The surface we are looking at belongs to YugN, an uncharacterized protein from Bacillus subtilis. Our antibody Fv covers a mostly helical patch, where hydrophobic side chains lie among acidic ones and neighbouring strands contribute aromatic rings.

Here is the target: MIPIPSAIDGQSFLLQELEQVMKPLGYVINGGWEYDHGYFDYKIDDRDGYLFLRIPVNAVQGSLDERGAAVRIGTPFMLRQVFQADVDDHAEGGPFQSLFNQFSEPERRDAEIDPAFLDIGASLVKELEDVLLH

And here is the starting antibody: VH: EVQLVQSGAEVKKPGESLKISCKGSGYDFTSQWMGWVRQMPGKGLEWMGLIRTITSQKEYSPSFQGQVTISADKSITTAYLQWSSLKASDTAMYYCARIIYSKGITLDSWGQGTLVTVSS VL: DIVMTQTPLSSPVTLGQPASISCRSSQSLVYLNSKNSLSWLQQRPGQPPRLLIYEASKLASGVPDRFSGSGAGTDFTLKISRVEAEDVGVYYCMQGLEEPYTFGGGTKVEIK

The two are predicted to dock like this:
């Protein structure tokens, strides 16, 4: 995983407003919404596993499934994950619990990311900065 | 200076293919998106779709999904709109426009337009 | 789809007098705490569209300050304080909040 430093790190938003901005930009909500953390994920590539730009969010207080939840953005990072074919337990719990099971810790990490994808990740983070911080 | 220069007017017959172009200059081509807008003779503006030039991801208005292909070549800063088989109802003016996503979705620079005429 | 309704369809105006164009959306265009994803375009006869106003009220570069935009939520207005001959054309509002992006039907401004 490779961090992408950004001025959005530490910024707070109502989760509903953040979703309204990020979902049209191609991000998908992932993570445990019955807990105090989650992710907005952008899938960059899916050949030989999944390459994501991941935007972590944490509840300012309480949990992410509360009405009117406010979140704080953490440090964006890029991650390549390889799914095992035998890790497919998606039928359990609420929507966020099912999404968590999709991203179980990989048995084999691929920390190598092509420099061209790093440029794409940086451009995507710049895109978020332009939308969220003006 | 931002400029969007489109290819010249086209006169075609039904069933023919066509690819029109929009060359951007005066800005970093991959820093903003490119959209396409149709204007039928005597009518208003219609959103066709866009390409996110850094990722090559495309979005189409439902009315145009499967009807046209949007593409770009970053190396020559050019976006394209393409038909595999033109219909007489494709007769219209076609504009490219630069999208500023950080100011809402705003079309801040426009090409001069490409008139496409499809008649037998 | 968000429907954009413009009124009037035609606005004949005496040179030097004000003009006002209304745009109404079928749902709120508010995003990111009080910003509105609404722009105004001008299309002079035989020319491509030109951006006048973005985010409901912000003047685009190179646009004269006799143009102003106002409104929020679902109701928006474009005003021309003193119409000049060069202002003849069709004016469109556009929402950029959600795909498919949509335009108003246009308002033709003419000098009489």
């Amino acid at each position: 995983m490779i961090p992408i430093p950004s001025a959005i790190d530490g910024q707070s938003f109502l989760l509903q407003e953040l979703e309204q901005v990020m979902k049209p930009l191609g991000y998908v909500i992932n993570g445990g919404w019955e807990y105090d953390h989650g992710y907005f994920d952008y899938k960059i590539d899916d050949r030989d596993g999944y390459l994501f730009l991941r935007i972590p969010v944490n509840a300012v207080q309480g949990s992410l499934d509360e009405r009117g939840a406010a979140v704080r953005i953490g440090t964006p990072f890029m991650l390549r994950q390889v799914f095992q074919a035998d890790v497919d337990d998606h039928a359990e719990g609420g929507p966020f619990q099912s999404l968590f099971n999709q991203f179980s810790e990989p048995e084999r990490r691929d920390a190598e990311i092509d420099p061209a994808f790093l440029d794409i990740g940086a451009s995507l983070v710049k895109e978020l900065e332009d939308v969220l911080l003006h | 200076e931002v400029q969007l220069v489109q290819s010249g007017a086209e006169v075609k017959k039904p069933g023919e293919s066509l690819k029109i172009s929009c060359k951007g200059s005066g800005y970093d081509f991959t820093s903003q998106w490119m959209g396409w807008v149709r204007q039928m003779p005597g009518k208003g503006l219609e959103w066709m779709g866009l390409i996110r030039t850094i990722t090559s991801q495309k979005e189409y208005s439902p009315s145009f999904q499967g009807q046209v292909t949007i593409s770009a070549d970053k190396s020559i800063t050019t976006a394209y709109l393409q038909w595999s088989s033109l219909k007489a109802s494709d007769t219209a003016m076609y504009y490219c426009a630069r999208i500023i996503y950080s100011k809402g979705i705003t079309l801040d620079s426009w090409g001069q337009g490409t008139l496409v005429t499809v008649s037998s | 789809d968000i429907v954009m309704t413009q009124t009037p369809l035609s606005s004949p105006v005496t040179l030097g007098q004000p003009a006002s164009i209304s745009c109404r959306s079928s749902q709120s265009l508010v995003y990111l705490n009080s910003k509105n994803s609404l722009s105004w375009l001008q299309q002079r006869p035989g020319q491509p569209p030109r951006l006048l106003i973005y985010e409901a009220s912000k003047l685009a570069s190179g646009v004269p300050d006799r143009f102003s935009g106002s409104g929020a939520g679902t109701d928006f207005t474009l005003k021309i304080s003193r119409v000049e001959a060069e202002d003849v054309g069709v004016y469109y509002c556009m929402q950029g909040l959600e795909e498919p992006y949509t335009f108003g039907g246009g308002t033709k401004v003419e000098i009489k």

Every structure and outcome we will see is computed, and none is measured in the laboratory. Numbering runs sequentially along each chain. I call antibody residues heavy-chain or light-chain; all others are YugN's.

At the outset, heavy-chain Trp33 and Arg52 both engage target Leu25 and Glu127, while light-chain Leu32 rests against target Phe13 and Leu132. Each variant is built from, and compared with, the best design so far, the incumbent.

## Variant 1

Light-chain Leu32Phe slightly strengthens predicted binding. This CDR-L1 residue keeps target Phe13 and Leu132 and now reaches Val21, so the larger ring plausibly fills the hydrophobic patch better. It becomes the incumbent.

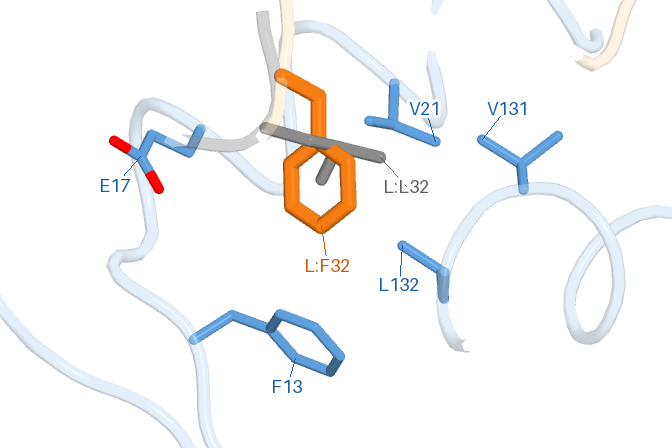
Light-chain Leu32Phe, old side chain gray and new orange, with target Phe13, Val21 and Leu132 in blue. Here and below, any dashes link polar atoms that lie close in one sampled model; some don't hold up in repeat predictions, and the text doesn't count them.

## Variant 2

In the presence of heavy-chain Trp33Leu and Arg52Phe and light-chain Phe32His, modelled binding appears greatly diminished. The new heavy-chain side chains cannot supply the old hydrogen bond and salt bridge to Glu127. No reliable pose emerges, however, so that explanation is an inference. The incumbent stays.

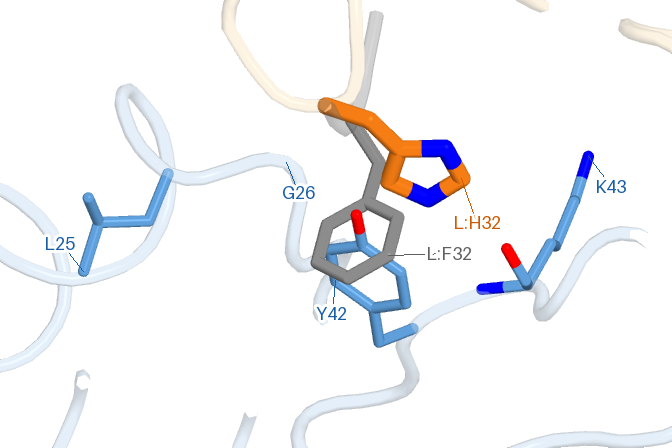
Light-chain Phe32His near target Leu25 and Tyr42, with the old binder overlaid on the new pose.

## Variant 3

After heavy-chain Trp33Asn, Arg52Asn and Tyr101Asn, predicted affinity is far lower. All three original residues touch Glu127, and short, neutral asparagines probably lack the reach and charge to stand in. The antibody's placement becomes uncertain, and we keep the incumbent.

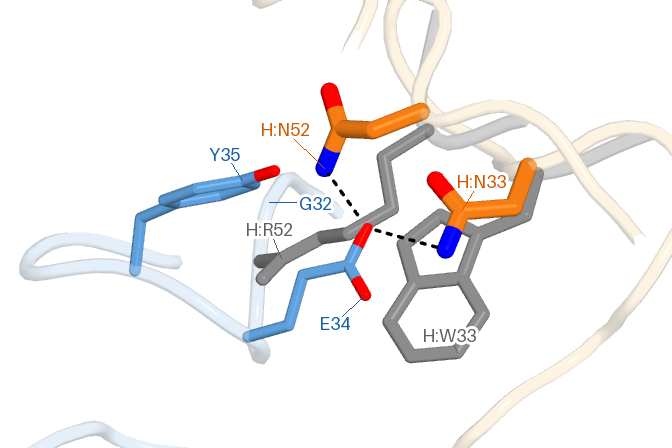
Heavy-chain Arg52Asn and Trp33Asn near target Glu34 and Tyr35, with the old binder overlaid on the new pose.

## Variant 4

Expected affinity after heavy-chain Trp33Phe is reduced. The CDR-H1 ring still lies against Leu25 and touches Glu127, but without the indole NH it cannot hydrogen-bond to that carboxylate. That may be the cost here, and the incumbent holds.

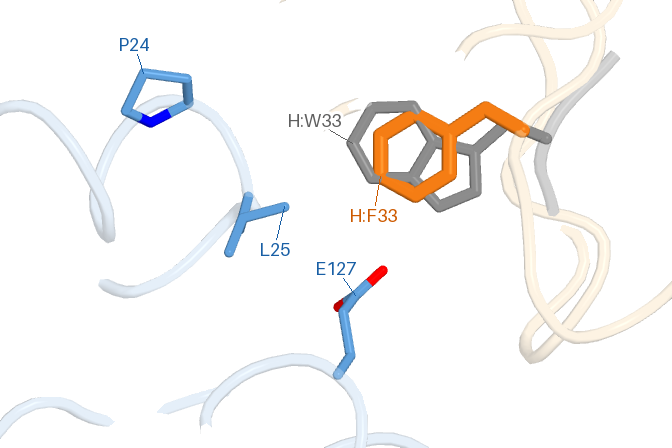
Heavy-chain Trp33Phe with target Pro24, Leu25 and Glu127.

## Variant 5

According to the model, heavy-chain Ile54Leu with light-chain Asn33Gln and Asn36Gln increases binding. The CDR-H2 leucine trades Ile120 for Ser123 and Leu124, perhaps because its branching suits that helix. Light-chain Gln33 only grazes the target, and light-chain Gln36 makes no lasting contact. We cannot divide the credit, and all three go forward.

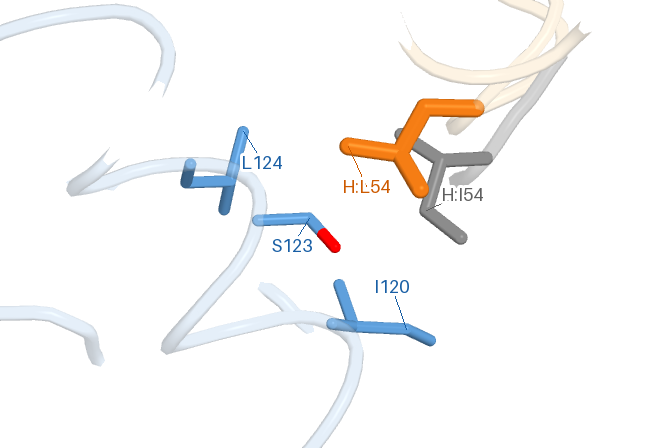
Heavy-chain Ile54Leu with target Ile120, Ser123 and Leu124.

## Variant 6

With heavy-chain Met34Leu and Tyr101Met and light-chain Val30Leu, the modelled complex seems about as tightly bound. The CDR-H3 methionine keeps Leu25 but gives up Val131 and the tyrosine's hydrogen bond to the Val21 backbone. A new backbone hydrogen bond from light-chain Leu30 to target Gln20 may compensate. The incumbent remains.

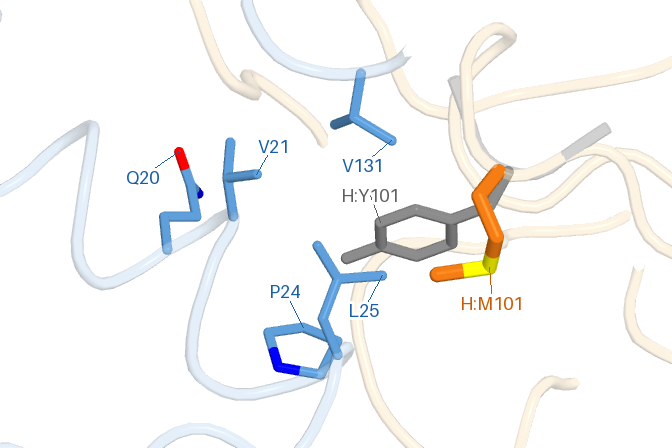
Heavy-chain Tyr101Met with target Val21, Leu25 and Val131.

## Variant 7

Heavy-chain Trp33His with light-chain Phe32Met and Gln33His leaves predicted binding essentially unchanged. Heavy-chain His33 preserves the hydrogen bond to Glu127, and light-chain Met32 still covers Phe13 and Val21. Light-chain His33 adds hydrogen bonding to Glu17, possibly offsetting the salt bridge that heavy-chain Arg52 loses. Nothing carries forward.

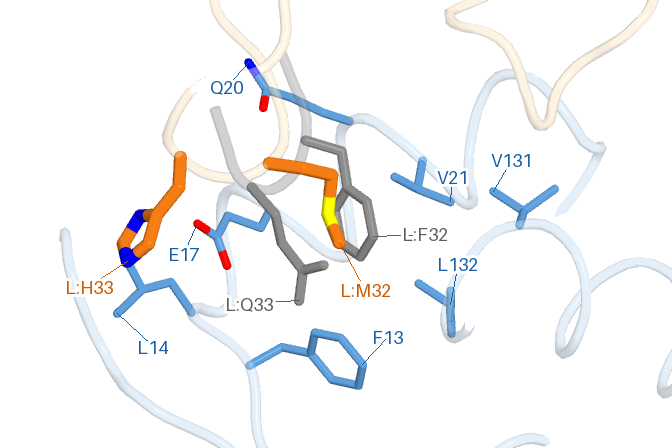
Light-chain Phe32Met and Gln33His with target Phe13, Glu17 and Val21.

## Variant 8

In the presence of light-chain Ser34Gly, computed binding appears slightly diminished. Neither residue holds onto the target, so direct contacts do not explain this, though glycine may loosen the loop. We keep the serine.

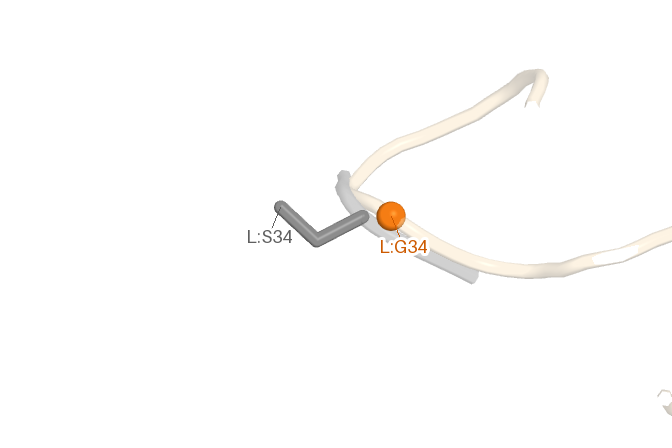
Light-chain Ser34Gly, with no target residue near enough to draw.

## Variant 9

After heavy-chain Arg52Asn with light-chain Tyr31Leu and Lys35Glu, expected affinity is much lower. In the incumbent, the arginine pairs with Glu127 and the lysine hydrogen-bonds to the His134 backbone. A more negative antibody plausibly suits this acidic surface poorly, but there is no trustworthy pose to inspect. The variant is dropped.

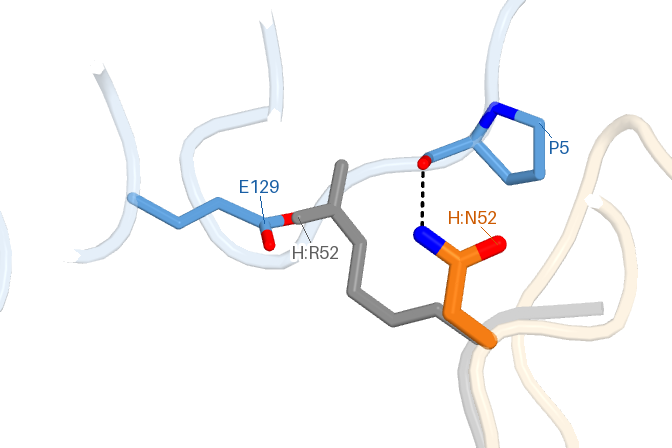
Heavy-chain Arg52Asn near target Pro5 and Glu129, with the old binder overlaid on the new pose.

## Variant 10

Predicted affinity after heavy-chain Tyr101Asn and Ser102Arg and light-chain Val30Leu is about the same. The CDR-H3 pair goes from resting on Leu25, Asp130 and Val131 to merely brushing the target. Either those contacts matter little, or gains such as heavy-chain Thr55 bonding to Tyr42 compensate. The incumbent stands.

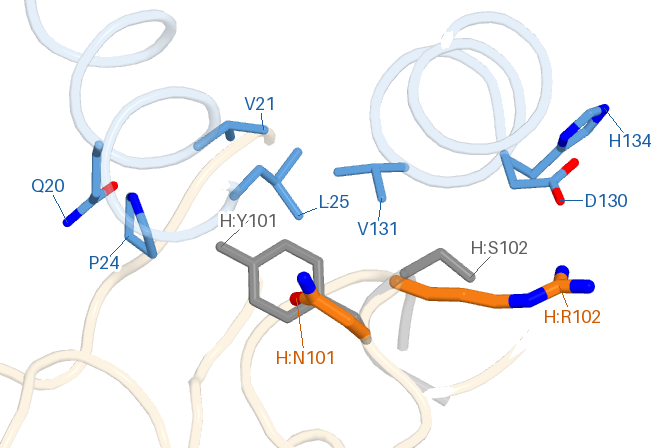
Heavy-chain Tyr101Asn and Ser102Arg with target Leu25, Val131 and His134.

## Variant 11

The model says that heavy-chain Arg52Ser, Thr55Leu and Tyr101Gly with light-chain Phe32Arg sharply decrease binding. They remove the salt-bridging arginine and aromatic rings that cover Leu25 and Phe13, probably undermining both chains' grip. No convincing pose remains to separate these effects, and we discard the set.

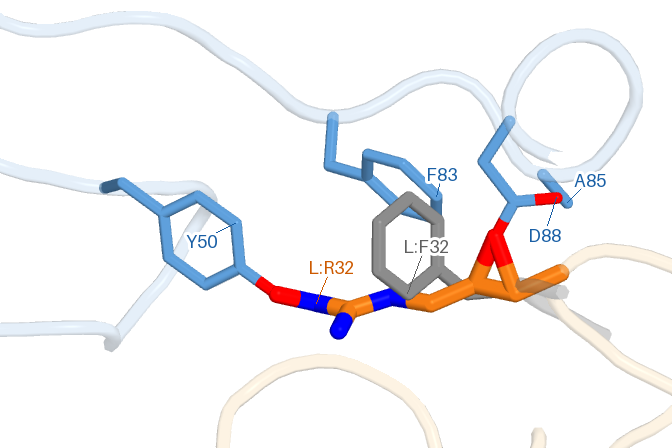
Light-chain Phe32Arg near target Tyr50, Phe83 and Asp88, with the old binder overlaid on the new pose.

## Variant 12

With heavy-chain Trp33Phe, now on the current incumbent, the modelled complex seems more loosely bound. Again the Leu25 contact survives and the Glu127 hydrogen bond goes, while heavy-chain Ser102 also lets go of Asp130 and Val131. The tryptophan stays.

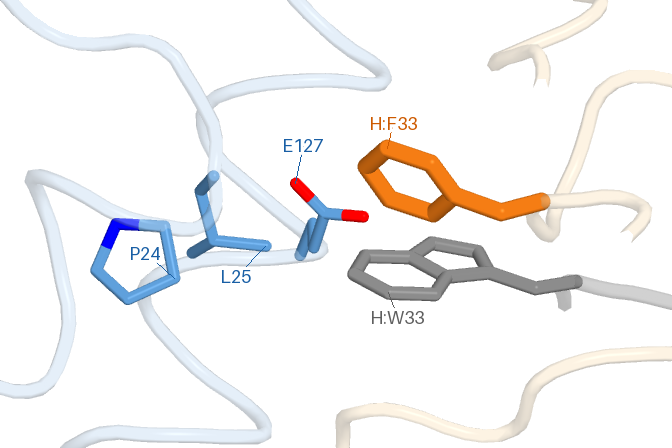
Heavy-chain Trp33Phe beside target Pro24, Leu25 and Glu127.

## Variant 13

Heavy-chain Gln32Asn, Met34Leu, Tyr101Met and Ser102Lys leave predicted binding roughly unchanged. The first two have no stable target contact. The methionine keeps only Leu25, while the lysine lies along Asp130 and bonds through its backbone to His134. Gains and losses seem to cancel, so the incumbent continues.

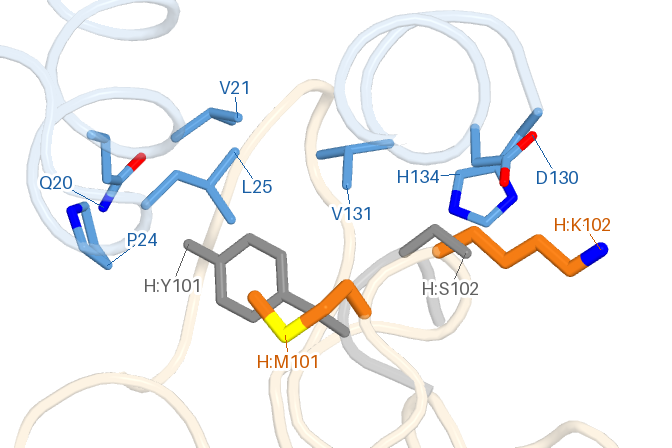
Heavy-chain Tyr101Met and Ser102Lys with target Leu25, Asp130 and His134.

## Variant 14

In the presence of heavy-chain Arg52His and Ser102Trp and light-chain Phe32Ile, computed binding appears severely diminished. Histidine, shorter than arginine and mostly neutral, is unlikely to link the Leu25 backbone with Glu127. The pose is unresolved, so the other replacements may contribute too. None is kept.

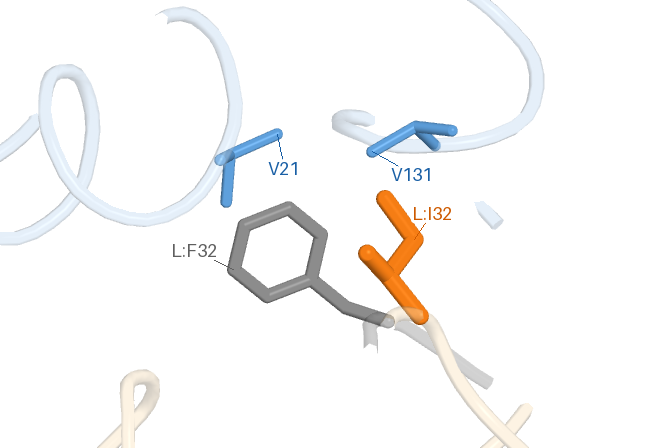
Light-chain Phe32Ile near target Val21 and Val131, with the old binder overlaid on the new pose.

## Variant 15

After heavy-chain Gln32Asn, Trp33Phe and Tyr101Met with light-chain Lys58Asn, predicted affinity is higher. The phenylalanine and methionine both forfeit hydrogen bonds but stay on Leu25, and the methionine exchanges Val131 for Pro24. Heavy-chain Arg52 gains Tyr42 and Leu124, while neither asparagine steadily touches the target.

Notice that heavy-chain Trp33Phe alone lowers predicted affinity. Perhaps the changed neighbours let the interface settle differently, but no single replacement can claim the gain. This is our new incumbent.

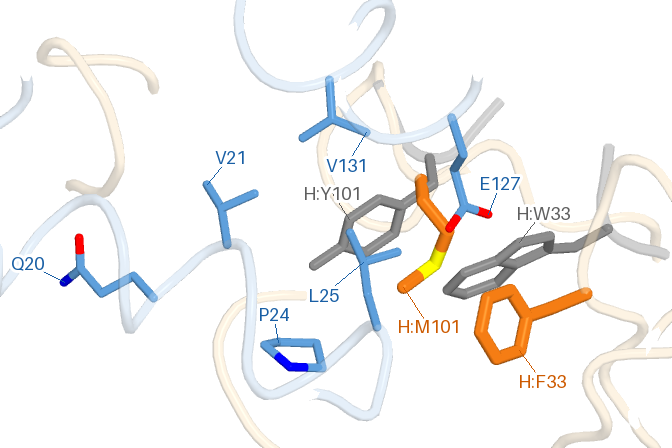
Heavy-chain Tyr101Met and Trp33Phe with target Pro24, Leu25 and Glu127.

## Variant 16

Expected affinity after heavy-chain Ser102Tyr with light-chain Phe32Arg and Lys35Gln is reduced. The arginine gains a salt bridge to Glu17 and bonds to the target backbone, but leaves Phe13. The glutamine loses the hydrogen bond to His134, and the tyrosine only skims Val131 and His134. The new polar contacts apparently cannot repay those losses, and the incumbent holds.

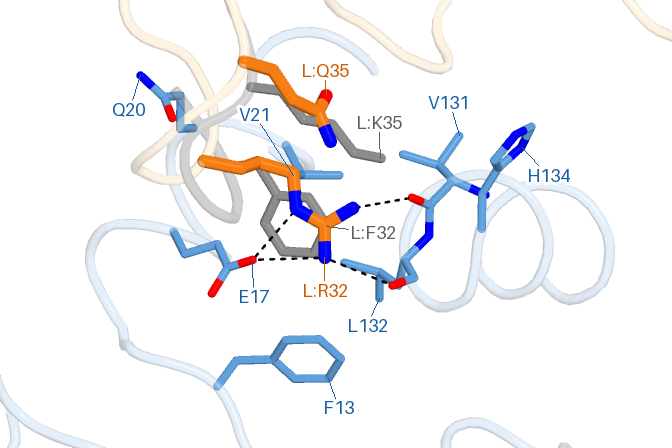
Light-chain Phe32Arg and Lys35Gln with target Phe13, Glu17 and His134.

## Variant 17

According to the model, heavy-chain Arg52Val with light-chain Tyr31Leu, Gln33Tyr and Ser34Gly greatly decreases binding. Valine cannot reproduce the arginine's polar links to Leu25, Tyr42 and Glu127. That is a likely cause, though we have no dependable pose to check. The incumbent stays.

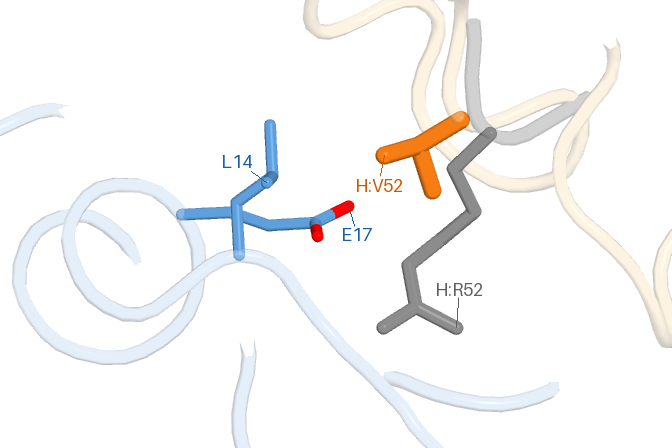
Heavy-chain Arg52Val near target Leu14 and Glu17, with the old binder overlaid on the new pose.

## What YugN asks of a binder

The best design overall is variant 15: VH: EVQLVQSGAEVKKPGESLKISCKGSGYDFTSNFMGWVRQMPGKGLEWMGLIRTLTSQKEYSPSFQGQVTISADKSITTAYLQWSSLKASDTAMYYCARIIMSKGITLDSWGQGTLVTVSS VL: DIVMTQTPLSSPVTLGQPASISCRSSQSLVYFQSKQSLSWLQQRPGQPPRLLIYEASNLASGVPDRFSGSGAGTDFTLKISRVEAEDVGVYYCMQGLEEPYTFGGGTKVEIK

It carries heavy-chain Gln32Asn, Trp33Phe, Ile54Leu and Tyr101Met, and light-chain Leu32Phe, Asn33Gln, Asn36Gln and Lys58Asn. It is predicted to bind far better than the start, with a confidently modelled interface.

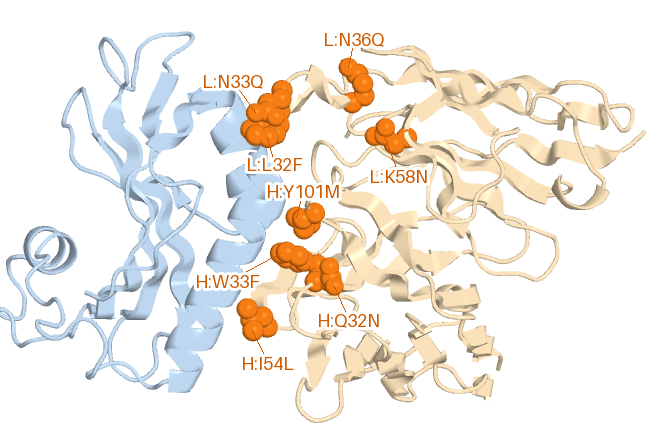
The final complex, target pale blue and binder pale orange, with side chains that differ from the start as orange spheres.

Above all, the predictions favor arginine at heavy-chain 52, linking Glu127, Tyr42 and the Leu25 backbone. Every variant that replaces it fares far worse, although it is never replaced alone.

They also favor a large hydrophobic residue at light-chain 32, over target Phe13, Val21 and Leu132. Phenylalanine slightly beats leucine, and methionine is tolerated in combination. Heavy-chain 33 suits an aromatic ring against Leu25, one that can hydrogen-bond to Glu127 unless other replacements compensate.

Around that core, the favored design puts heavy-chain Leu54 on Ile120 and Leu124, and heavy-chain Met101 on Pro24 and Leu25. The polar heavy-chain Thr55 and Gln57 bond to target Tyr42. Heavy-chain 101 and 102 accept varied side chains.

Finally, the predictions argue against removing the central arginine, trading hydrophobic coverage for extra polar contacts, or putting glycine at light-chain 34.